# Tuning a Helical Minibinder Against a PASTA Domain-Containing Protein

The target is a PASTA domain-containing protein from *Frigoribacterium*.

Target sequence: MESLKGTAQKAVEDAAGEALNGAGITTDGTLPASFPADVPLVEGTTRGGGAGPDGTGWVAQIAVSGADQFAVAQQQLEAAGYTASGVDADADSGFGTFTGATYRVVLTVSTDGDGQVLATYVVTPV

Starting binder sequence: SILPKILKIIFQIMIILPEIMDAVQDENPEIYKILKKIFKKFTKLFQKIFKIIRRAGKKKKDDDDEDKDEEEEAKELLKELLKLLN

Computed backbone of the complex, before any changes:
Amino acid sequence: MESLKGTAQKAVEDAAGEALNGAGITTDGTLPASFPADVPLVEGTTRGGGAGPDGTGWVAQIAVSGADQFAVAQQQLEAAGYTASGVDADADSGFGTFTGATYRVVLTVSTDGDGQVLATYVVTPV
Amino acid sequence: SILPKILKIIFQIMIILPEIMDAVQDENPEIYKILKKIFKKFTKLFQKIFKIIRRAGKKKKDDDDEDKDEEEEAKELLKELLKLLN
Repeated sequence: MESLKGTAQKAVEDAAGEALNGAGITTDGTLPASFPADVPLVEGTTRGGGAGPDGTGWVAQIAVSGADQFAVAQQQLEAAGYTASGVDADADSGFGTFTGATYRVVLTVSTDGDGQVLATYVVTPV
Repeated sequence: SILPKILKIIFQIMIILPEIMDAVQDENPEIYKILKKIFKKFTKLFQKIFKIIRRAGKKKKDDDDEDKDEEEEAKELLKELLKLLN
């Protein structure tokens, strides 16, 4: 009986994941397979992401150690050839657009209601 | 559940907005500020939905209050989304 409860819970979780995978969204702590490998991501715990159809866009969500990781992420993107614009960062948050030859990356670093700092990368072709 | 549908809508908006924001950034800073604020709100909604789905995936099904919280959070998120789309 308890094994059946665990199986039912997993079936609900799998059905939600299948619906999200139809939209290209991953919730299992992995990035979509098509996520551009040449977009550097700040170190942290990957929560998941999303991929639009035909390379129209990607999202990566990473739990990071603090809001200061926006500056680290910016340095990584700039070192990879991206040009920053609209950078707006303070002690608790960061926002910026990073434009490279192939991709535009919008990076948001913010704190959720539980005190977890999340870096969200939205990647789109230029 | 409506959560996958809401997340799909939010995701699609989040990948559409950056090109529009880039196109208006220099030409119309007031519109850019509005779009940036909207984009940040959609990012927050995306984060909230991820948290709800991950919490449901870890939870044993022995807590009816957790089910009520999940449904109420979904309704609140739908209301927020509709407000942003208007």

Every structure and every binding outcome below was computed from models, not measured, so each should be read as a prediction.

## The second helix over the Phe95 strand

The first candidate carried two swaps on the binder's second helix, Phe39His and Phe46Ile. Its grip on the target was predicted to be looser than the starting design's, so the starting design stayed the reference. Phe39 had packed against the target's Phe95, Val106 and Val122, and His39 still touched all three. Phe46 had packed on the target's Val59, where Ile46 made only marginal contact. The neighboring Gln47 also lost its hydrogen bond to the target's Thr120. A likely reason is that both swaps gave up greasy aromatic surface, though the pair cannot be separated.

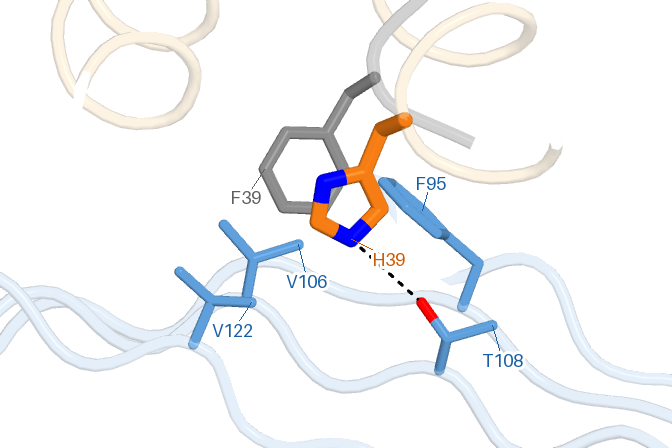
Phe39His beside the target's Phe95, Val106, Thr108 and Val122, with the old side chain in gray, the new one in orange and the target's residues in blue. Each close-up shows one of several predicted models, with close polar atoms joined by dashes; a bond that most other predictions lack is treated as absent in the text.

The next candidate combined Lys36His with Phe46Ile. What this pair did, basically, was reduce predicted binding by a wide margin, and the reference was kept. Lys36, near the start of the second helix, had formed a salt bridge with the target's Asp88 while lying against the target's Phe95. His36 kept the Phe95 contact but not the salt bridge. Histidine is mostly neutral at normal pH, so the loss of a dependable positive charge near Asp88 probably hurt. Ile46 again sat loosely, this time near the target's Gln61.

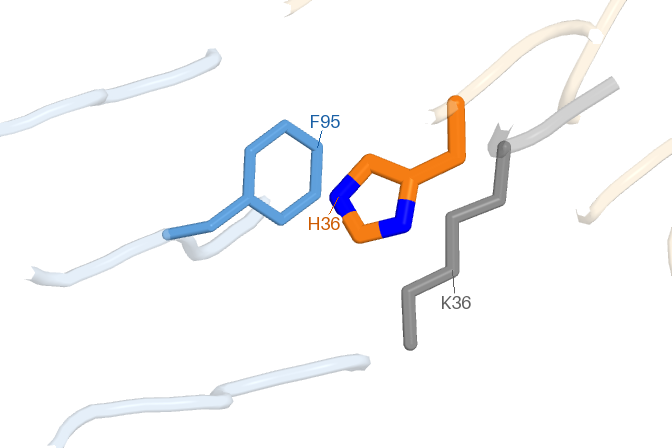
Lys36His near the target's Phe95, with the old binder laid onto the new pose.

Phe11Tyr, on the first helix, was then paired with Lys44Gly on the second. After these swaps, the binder was expected to hold on to the target more loosely than the reference did, so neither was carried forward. Phe11 had nestled against the target's Ile25, Gly50, Ala51, Gly52 and Val59. Tyr11 kept most of that packing and added hydrogen bonds to the backbone of the target's Gly52 and Gly57, but lost Ile25. Lys44 had hydrogen-bonded to the backbone of the target's Thr111, and glycine, with no side chain to reach out, made no steady contact. That loss may have outweighed the tyrosine's gains.

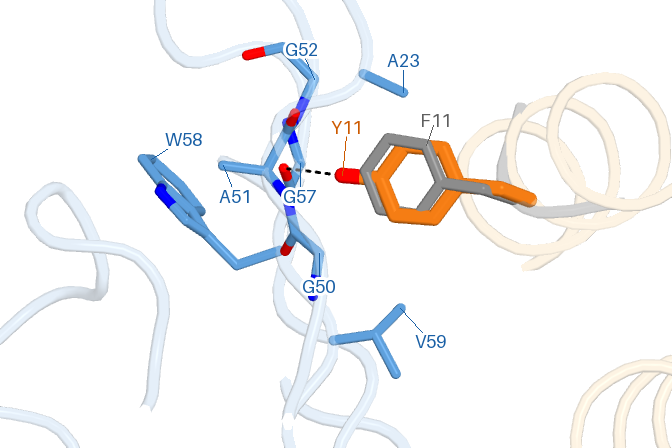
Phe11Tyr among the target's Ala23, Gly50, Ala51, Gly52, Gly57, Trp58 and Val59.

Phe39Tyr and Phe46Gln came next. Relative to the reference, predicted binding was about the same, and the reference did not change. Tyr39 preserved the packing on the target's Phe95, Val106 and Val122. Gln46 exchanged the Val59 contact for hydrogen bonds to the target's Gln61 and Thr120, while Gln47 lost its own bond to Thr120. The binder also shifted slightly in its modelled position. A greasy aromatic ring at 39 seems to be what counts, since tyrosine supplies one not far from phenylalanine's.

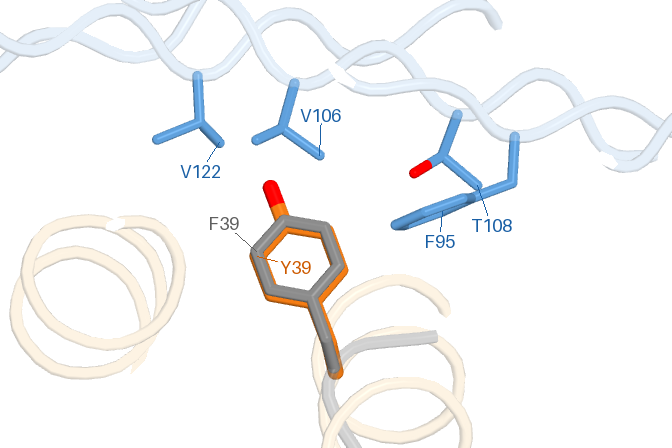
Phe39Tyr beside the target's Phe95, Val106, Thr108 and Val122, with the old binder laid onto the new pose.

Another candidate joined Lys36Arg to Ala56Thr, farther along the second helix. Its grip on the target was predicted to be no tighter or looser than before, and the reference stood. Arg36 still packed on the target's Phe95, although the salt bridge with the target's Asp88 was no longer seen. Position 56 had no steady target contact with either residue. Arginine keeps the positive charge that histidine mostly lacks, which may be why this swap was tolerated.

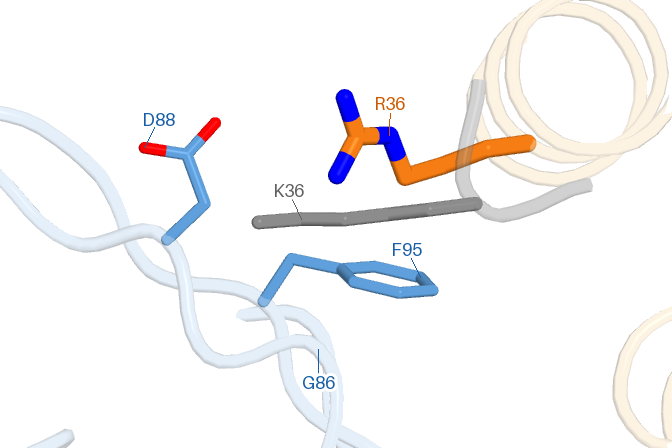
Lys36Arg near the target's Gly86, Asp88 and Phe95.

## The polar rim and the first helix

Gln47Asn was tried with Gly57Glu, both toward the far end of the second helix. What this pair did, basically, was boost predicted binding, and the design carrying both became the new reference. Gln47 had packed on the target's Leu118 and hydrogen-bonded to its Thr120. The shorter Asn47 kept both contacts and added a hydrogen bond to the target's Gln61. Gly57 had made only slight contact with the target's Glu13, whereas Glu57 hydrogen-bonded to the target's Thr27. The extra polar contacts plausibly helped, but how much each swap contributed is unknown.

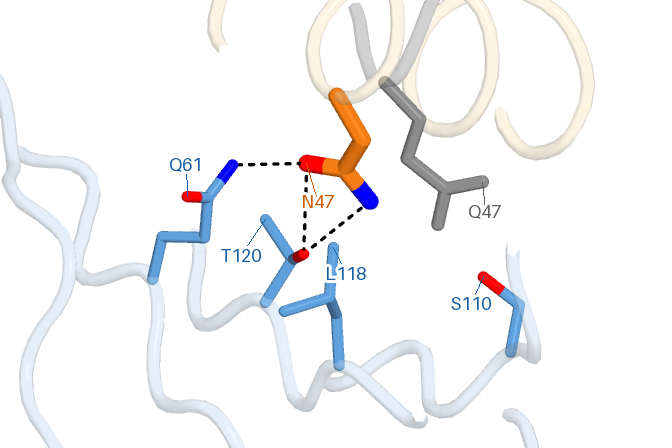
Gln47Asn beside the target's Gln61, Ser110, Leu118 and Thr120, with the old binder laid onto the new pose.

Leu7Gln, on the first helix, was tested with Phe39Val. After these swaps, the binder was predicted to hold on to the target far more loosely than the reference did, and both were dropped. Position 7 grazed the target's Ile25 before and after. Val39 still reached the target's Phe95 but gave up Val106 and Val122. Valine is greasy but small and has no ring, so it probably left part of that surface uncovered.

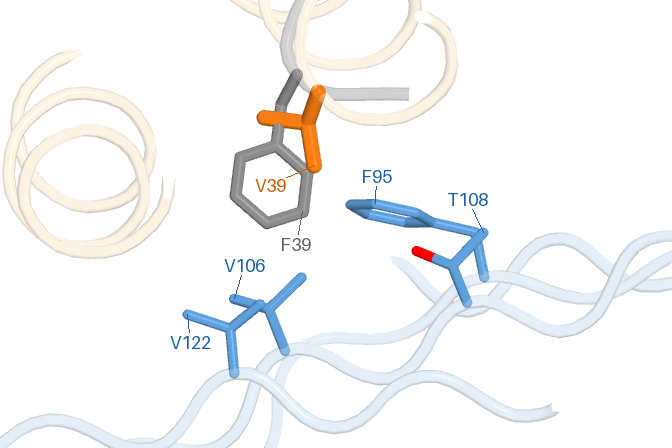
Phe39Val beside the target's Phe95, Val106, Thr108 and Val122.

Two more first-helix swaps followed, Ile15Thr and Pro18Gly. Relative to the reference, predicted binding deteriorated, so the reference held. Ile15 had packed on the target's Thr56 and Gly57; Thr15 turned to the target's Thr124 instead. Pro18 had packed on the target's Val106, which Gly18 met only lightly. Both swaps reduced the greasy surface on offer, a reasonable explanation for the result.

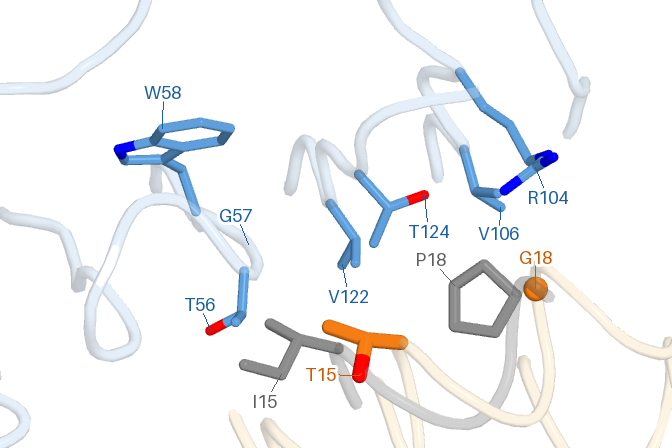
Ile15Thr and Pro18Gly near the target's Thr56, Gly57, Trp58, Arg104, Val106, Val122 and Thr124.

Val24Leu and Phe50Tyr made up the next candidate. Its grip was predicted to be no tighter or looser than before, and the reference remained in place. Residue 24 packed on the target's Leu4 in either form. Phe50, on the second helix, had covered the target's Ile25, Thr26, Thr27, Arg47, Gly48 and Gln61. Tyr50 kept all of these but Thr27 and added hydrogen bonds to the backbone of Thr26, Gly29 and Arg47. Tyrosine's ring preserves most of the packing, yet the added bonds brought no predicted gain.

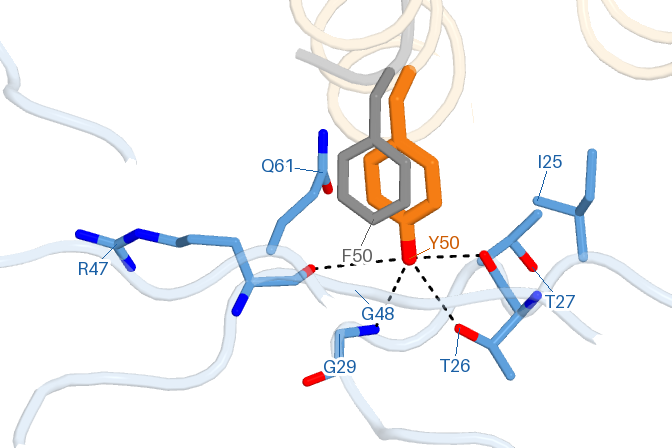
Phe50Tyr among the target's Ile25, Thr26, Thr27, Gly29, Arg47, Gly48 and Gln61.

Phe46Pro was then combined with Arg54Tyr. What this pair did, basically, was reduce predicted binding sharply, and it was set aside. Phe46's packing on the target's Val59 gave way to faint contact with Gln61 and Thr120. Arg54 had hydrogen-bonded to the backbone of the target's Arg47, despite the like charges nearby, while Tyr54 only brushed Thr27. The whole binder shifted in the model. Proline disrupts helices, so placing one mid-helix is a likely cause, though Arg54Tyr may have contributed.

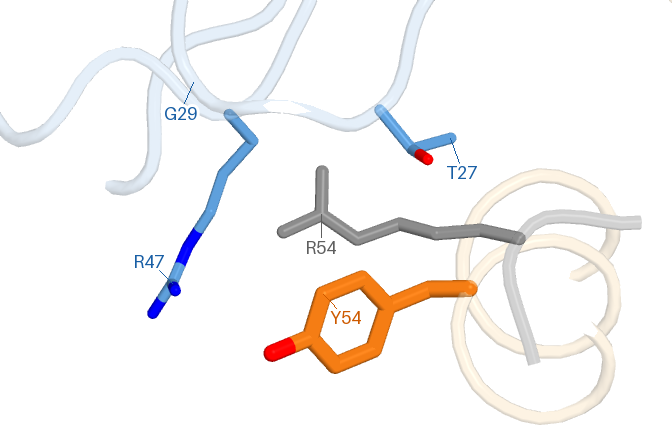
Arg54Tyr near the target's Thr27, Gly29 and Arg47.

Pro18Asn came with Asn47Gln, which restored the original residue at 47. After these swaps, the binder was expected to hold on far more loosely than the reference did, so Asn47 and Pro18 stayed. Asn18 still packed on the target's Val106 and gained hydrogen bonds to Thr124 and the backbone of Val122. Gln47 kept the target's Leu118 and Thr120 but traded the bond to Gln61 for one to Ser110. The contacts listed for these two positions do not explain so large a drop, though Lys51 also lost a salt bridge with the target's Asp112.

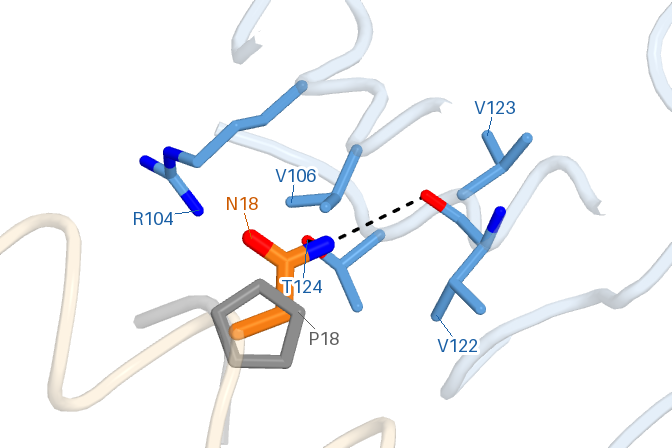
Pro18Asn near the target's Arg104, Val106, Val122, Val123 and Thr124.

## Charge and grease around Asp88 and Arg104

Lys40Ile, on the second helix, was paired with Glu72Lys on the third. Relative to the reference, predicted binding improved, and the design with both swaps became the new reference. Lys40 had packed on the target's Phe95 and formed a salt bridge with its Asp88. Ile40 gave up the charge but kept the Phe95 contact. Residue 72 had no steady target contact in either form. Isoleucine suits a greasy neighbor like Phe95, and Lys36 could still answer Asp88, which may be why the lost salt bridge did not hurt.

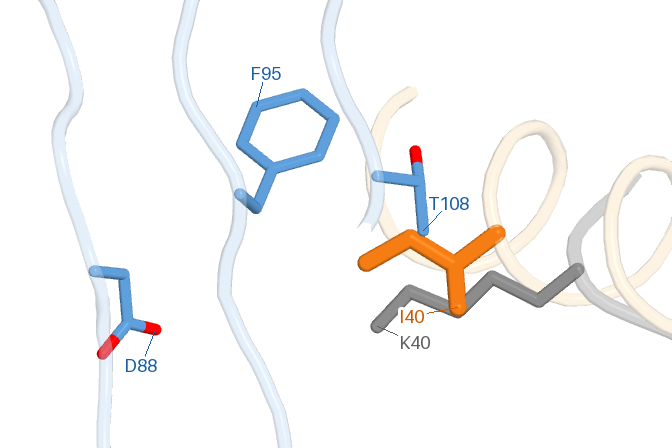
Lys40Ile beside the target's Asp88, Phe95 and Thr108.

Pro18Asp and Gln25Glu, both on the first helix, were tried together. The variant's grip on the target was predicted to be looser than before, leaving the reference unchanged. Asp18 formed a salt bridge with the target's Arg104 and a hydrogen bond to Thr124, but lost Pro18's packing on Val106. Residue 25 stayed at the fringe near the target's Ser85 and Gly86. The new polar links apparently did not repay the lost greasy contact.

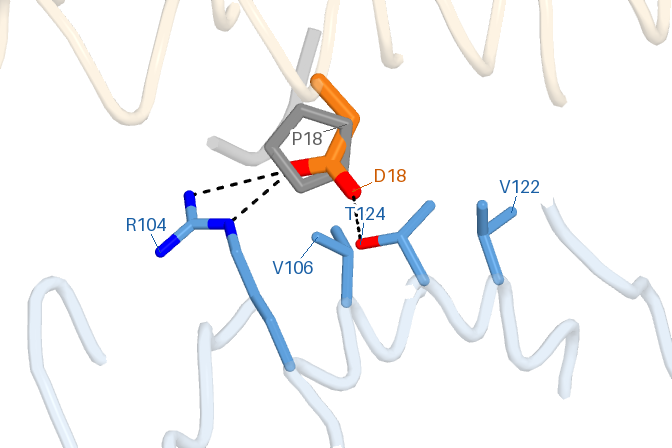
Pro18Asp near the target's Arg104, Val106, Val122 and Thr124, with the old binder laid onto the new pose.

Ile15Asp was joined by Gln25Ser. What this pair did, basically, was reduce predicted binding by a large amount, and it was not kept. Ile15's packing on the target's Thr56 and Gly57 vanished, as did Gln25's light touch on Ser85 and Gly86. The binder shifted, and Phe11 lost the target's Ile25, Gly50 and Ala51. A charged aspartate is a poor replacement for a greasy side chain in a packed spot, which probably contributed.

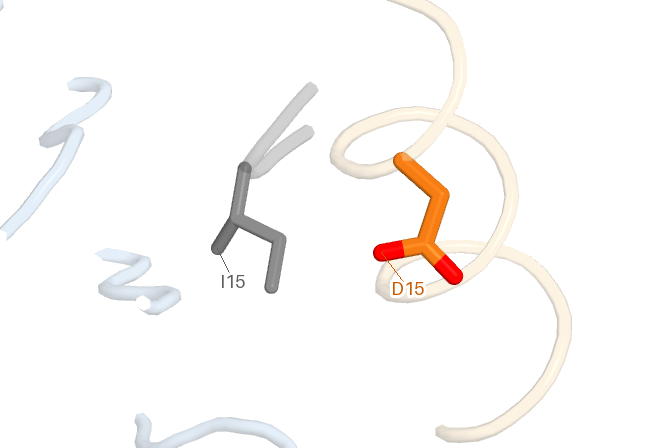
Ile15Asp with the old binder laid onto the new pose; no target residue is close enough to be drawn.

Ser1Met, at the binder's first residue, was tested with Glu19Thr on the first helix. After these swaps, the binder was predicted to hold on more loosely than the reference did, and neither was adopted. Residue 1 had no steady target contact before or after. Glu19 had only skimmed the target's Arg104, while Thr19 hydrogen-bonded to it. The contacts alone would not suggest a loss, so the result remains unexplained.

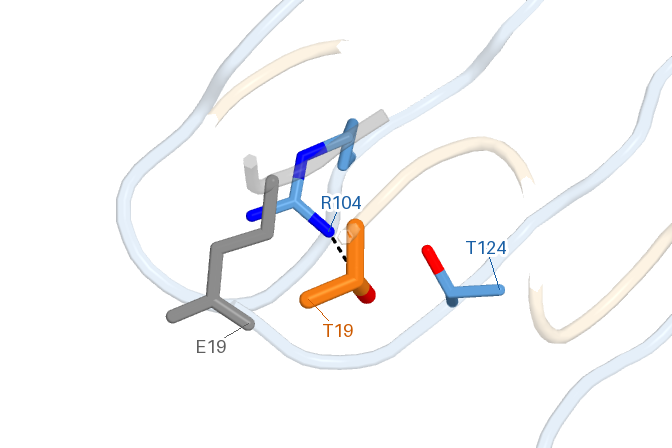
Glu19Thr near the target's Arg104 and Thr124, with the old binder laid onto the new pose.

Leu7Ala and Lys36Leu formed the next candidate. Relative to the reference, predicted binding deteriorated greatly, and the reference was retained. Leu7's packing on the target's Ile25 shrank to a light touch from Ala7. Leu36 still packed on the target's Phe95 but could not form the salt bridge with Asp88. Losing greasy bulk at one site and positive charge at the other may both have mattered.

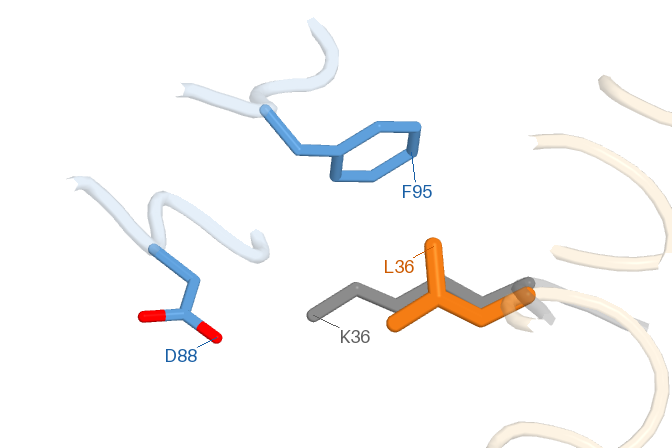
Lys36Leu beside the target's Asp88 and Phe95.

Tyr32Val and Phe50Leu, both on the second helix, were also tried as a pair. The variant's grip was predicted to be looser than before, so the reference stood. Tyr32's slight contact with the target's Gly86 and Phe95 disappeared. Phe50's broad packing shrank to the target's Thr27 alone. Leucine has no flat ring to spread over that surface, a likely part of the loss.

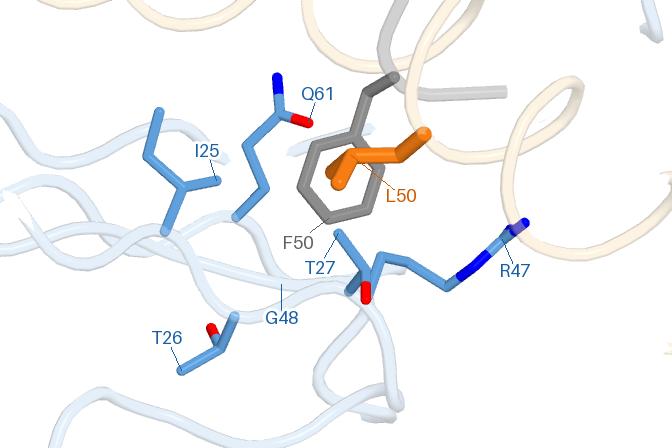
Phe50Leu among the target's Ile25, Thr26, Thr27, Arg47, Gly48 and Gln61, with the old binder laid onto the new pose.

The overall best design was therefore the starting binder with Gln47Asn, Gly57Glu, Lys40Ile and Glu72Lys, and it was predicted to bind better than the start.

Best design sequence: SILPKILKIIFQIMIILPEIMDAVQDENPEIYKILKKIFIKFTKLFNKIFKIIRRAEKKKKDDDDEDKDEEKEAKELLKELLKLLN

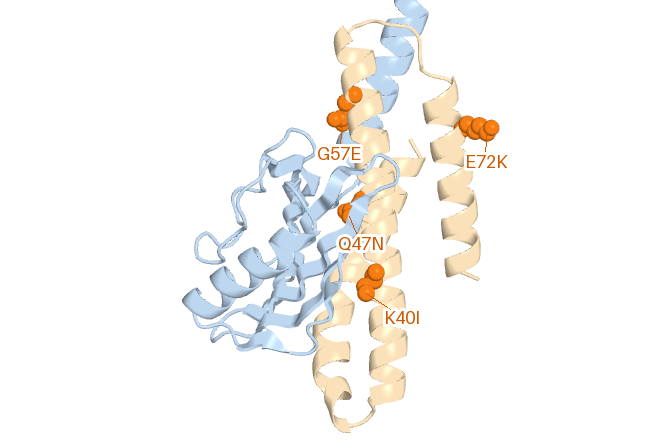
The whole final complex, with the target in pale blue, the binder in pale orange and the side chains that differ from the start as orange spheres.

## What this target wants from a binder

The predictions favor greasy side chains along the binder's first helix: leucine at 7, phenylalanine at 11, isoleucine at 15 and proline at 18. Every replacement tried at these positions was predicted to be worse, though always alongside another swap. On the second helix, positions 39 and 50 favor a greasy aromatic ring, with tyrosine tolerated at both. Position 46 accepted glutamine in one pairing, but isoleucine and proline there appeared only in candidates predicted to be weaker.

Charge matters more selectively. Position 36 favors a positive side chain near the target's Asp88: arginine was tolerated, while histidine and leucine accompanied large predicted losses. Position 40, beside the target's Phe95, appears better served by isoleucine than by a second lysine, as its partner swap touched nothing on the target. At 47, asparagine looks preferable to glutamine, and glutamate at 57 may help through the target's Thr27, but neither effect was isolated.

The predictions advise against trading greasy contacts for polar ones at 15 and 18, replacing the rings at 39 and 50 with smaller ringless side chains, or placing proline in the middle of the second helix. They also caution that a new hydrogen bond or salt bridge does not by itself bring a predicted gain in binding.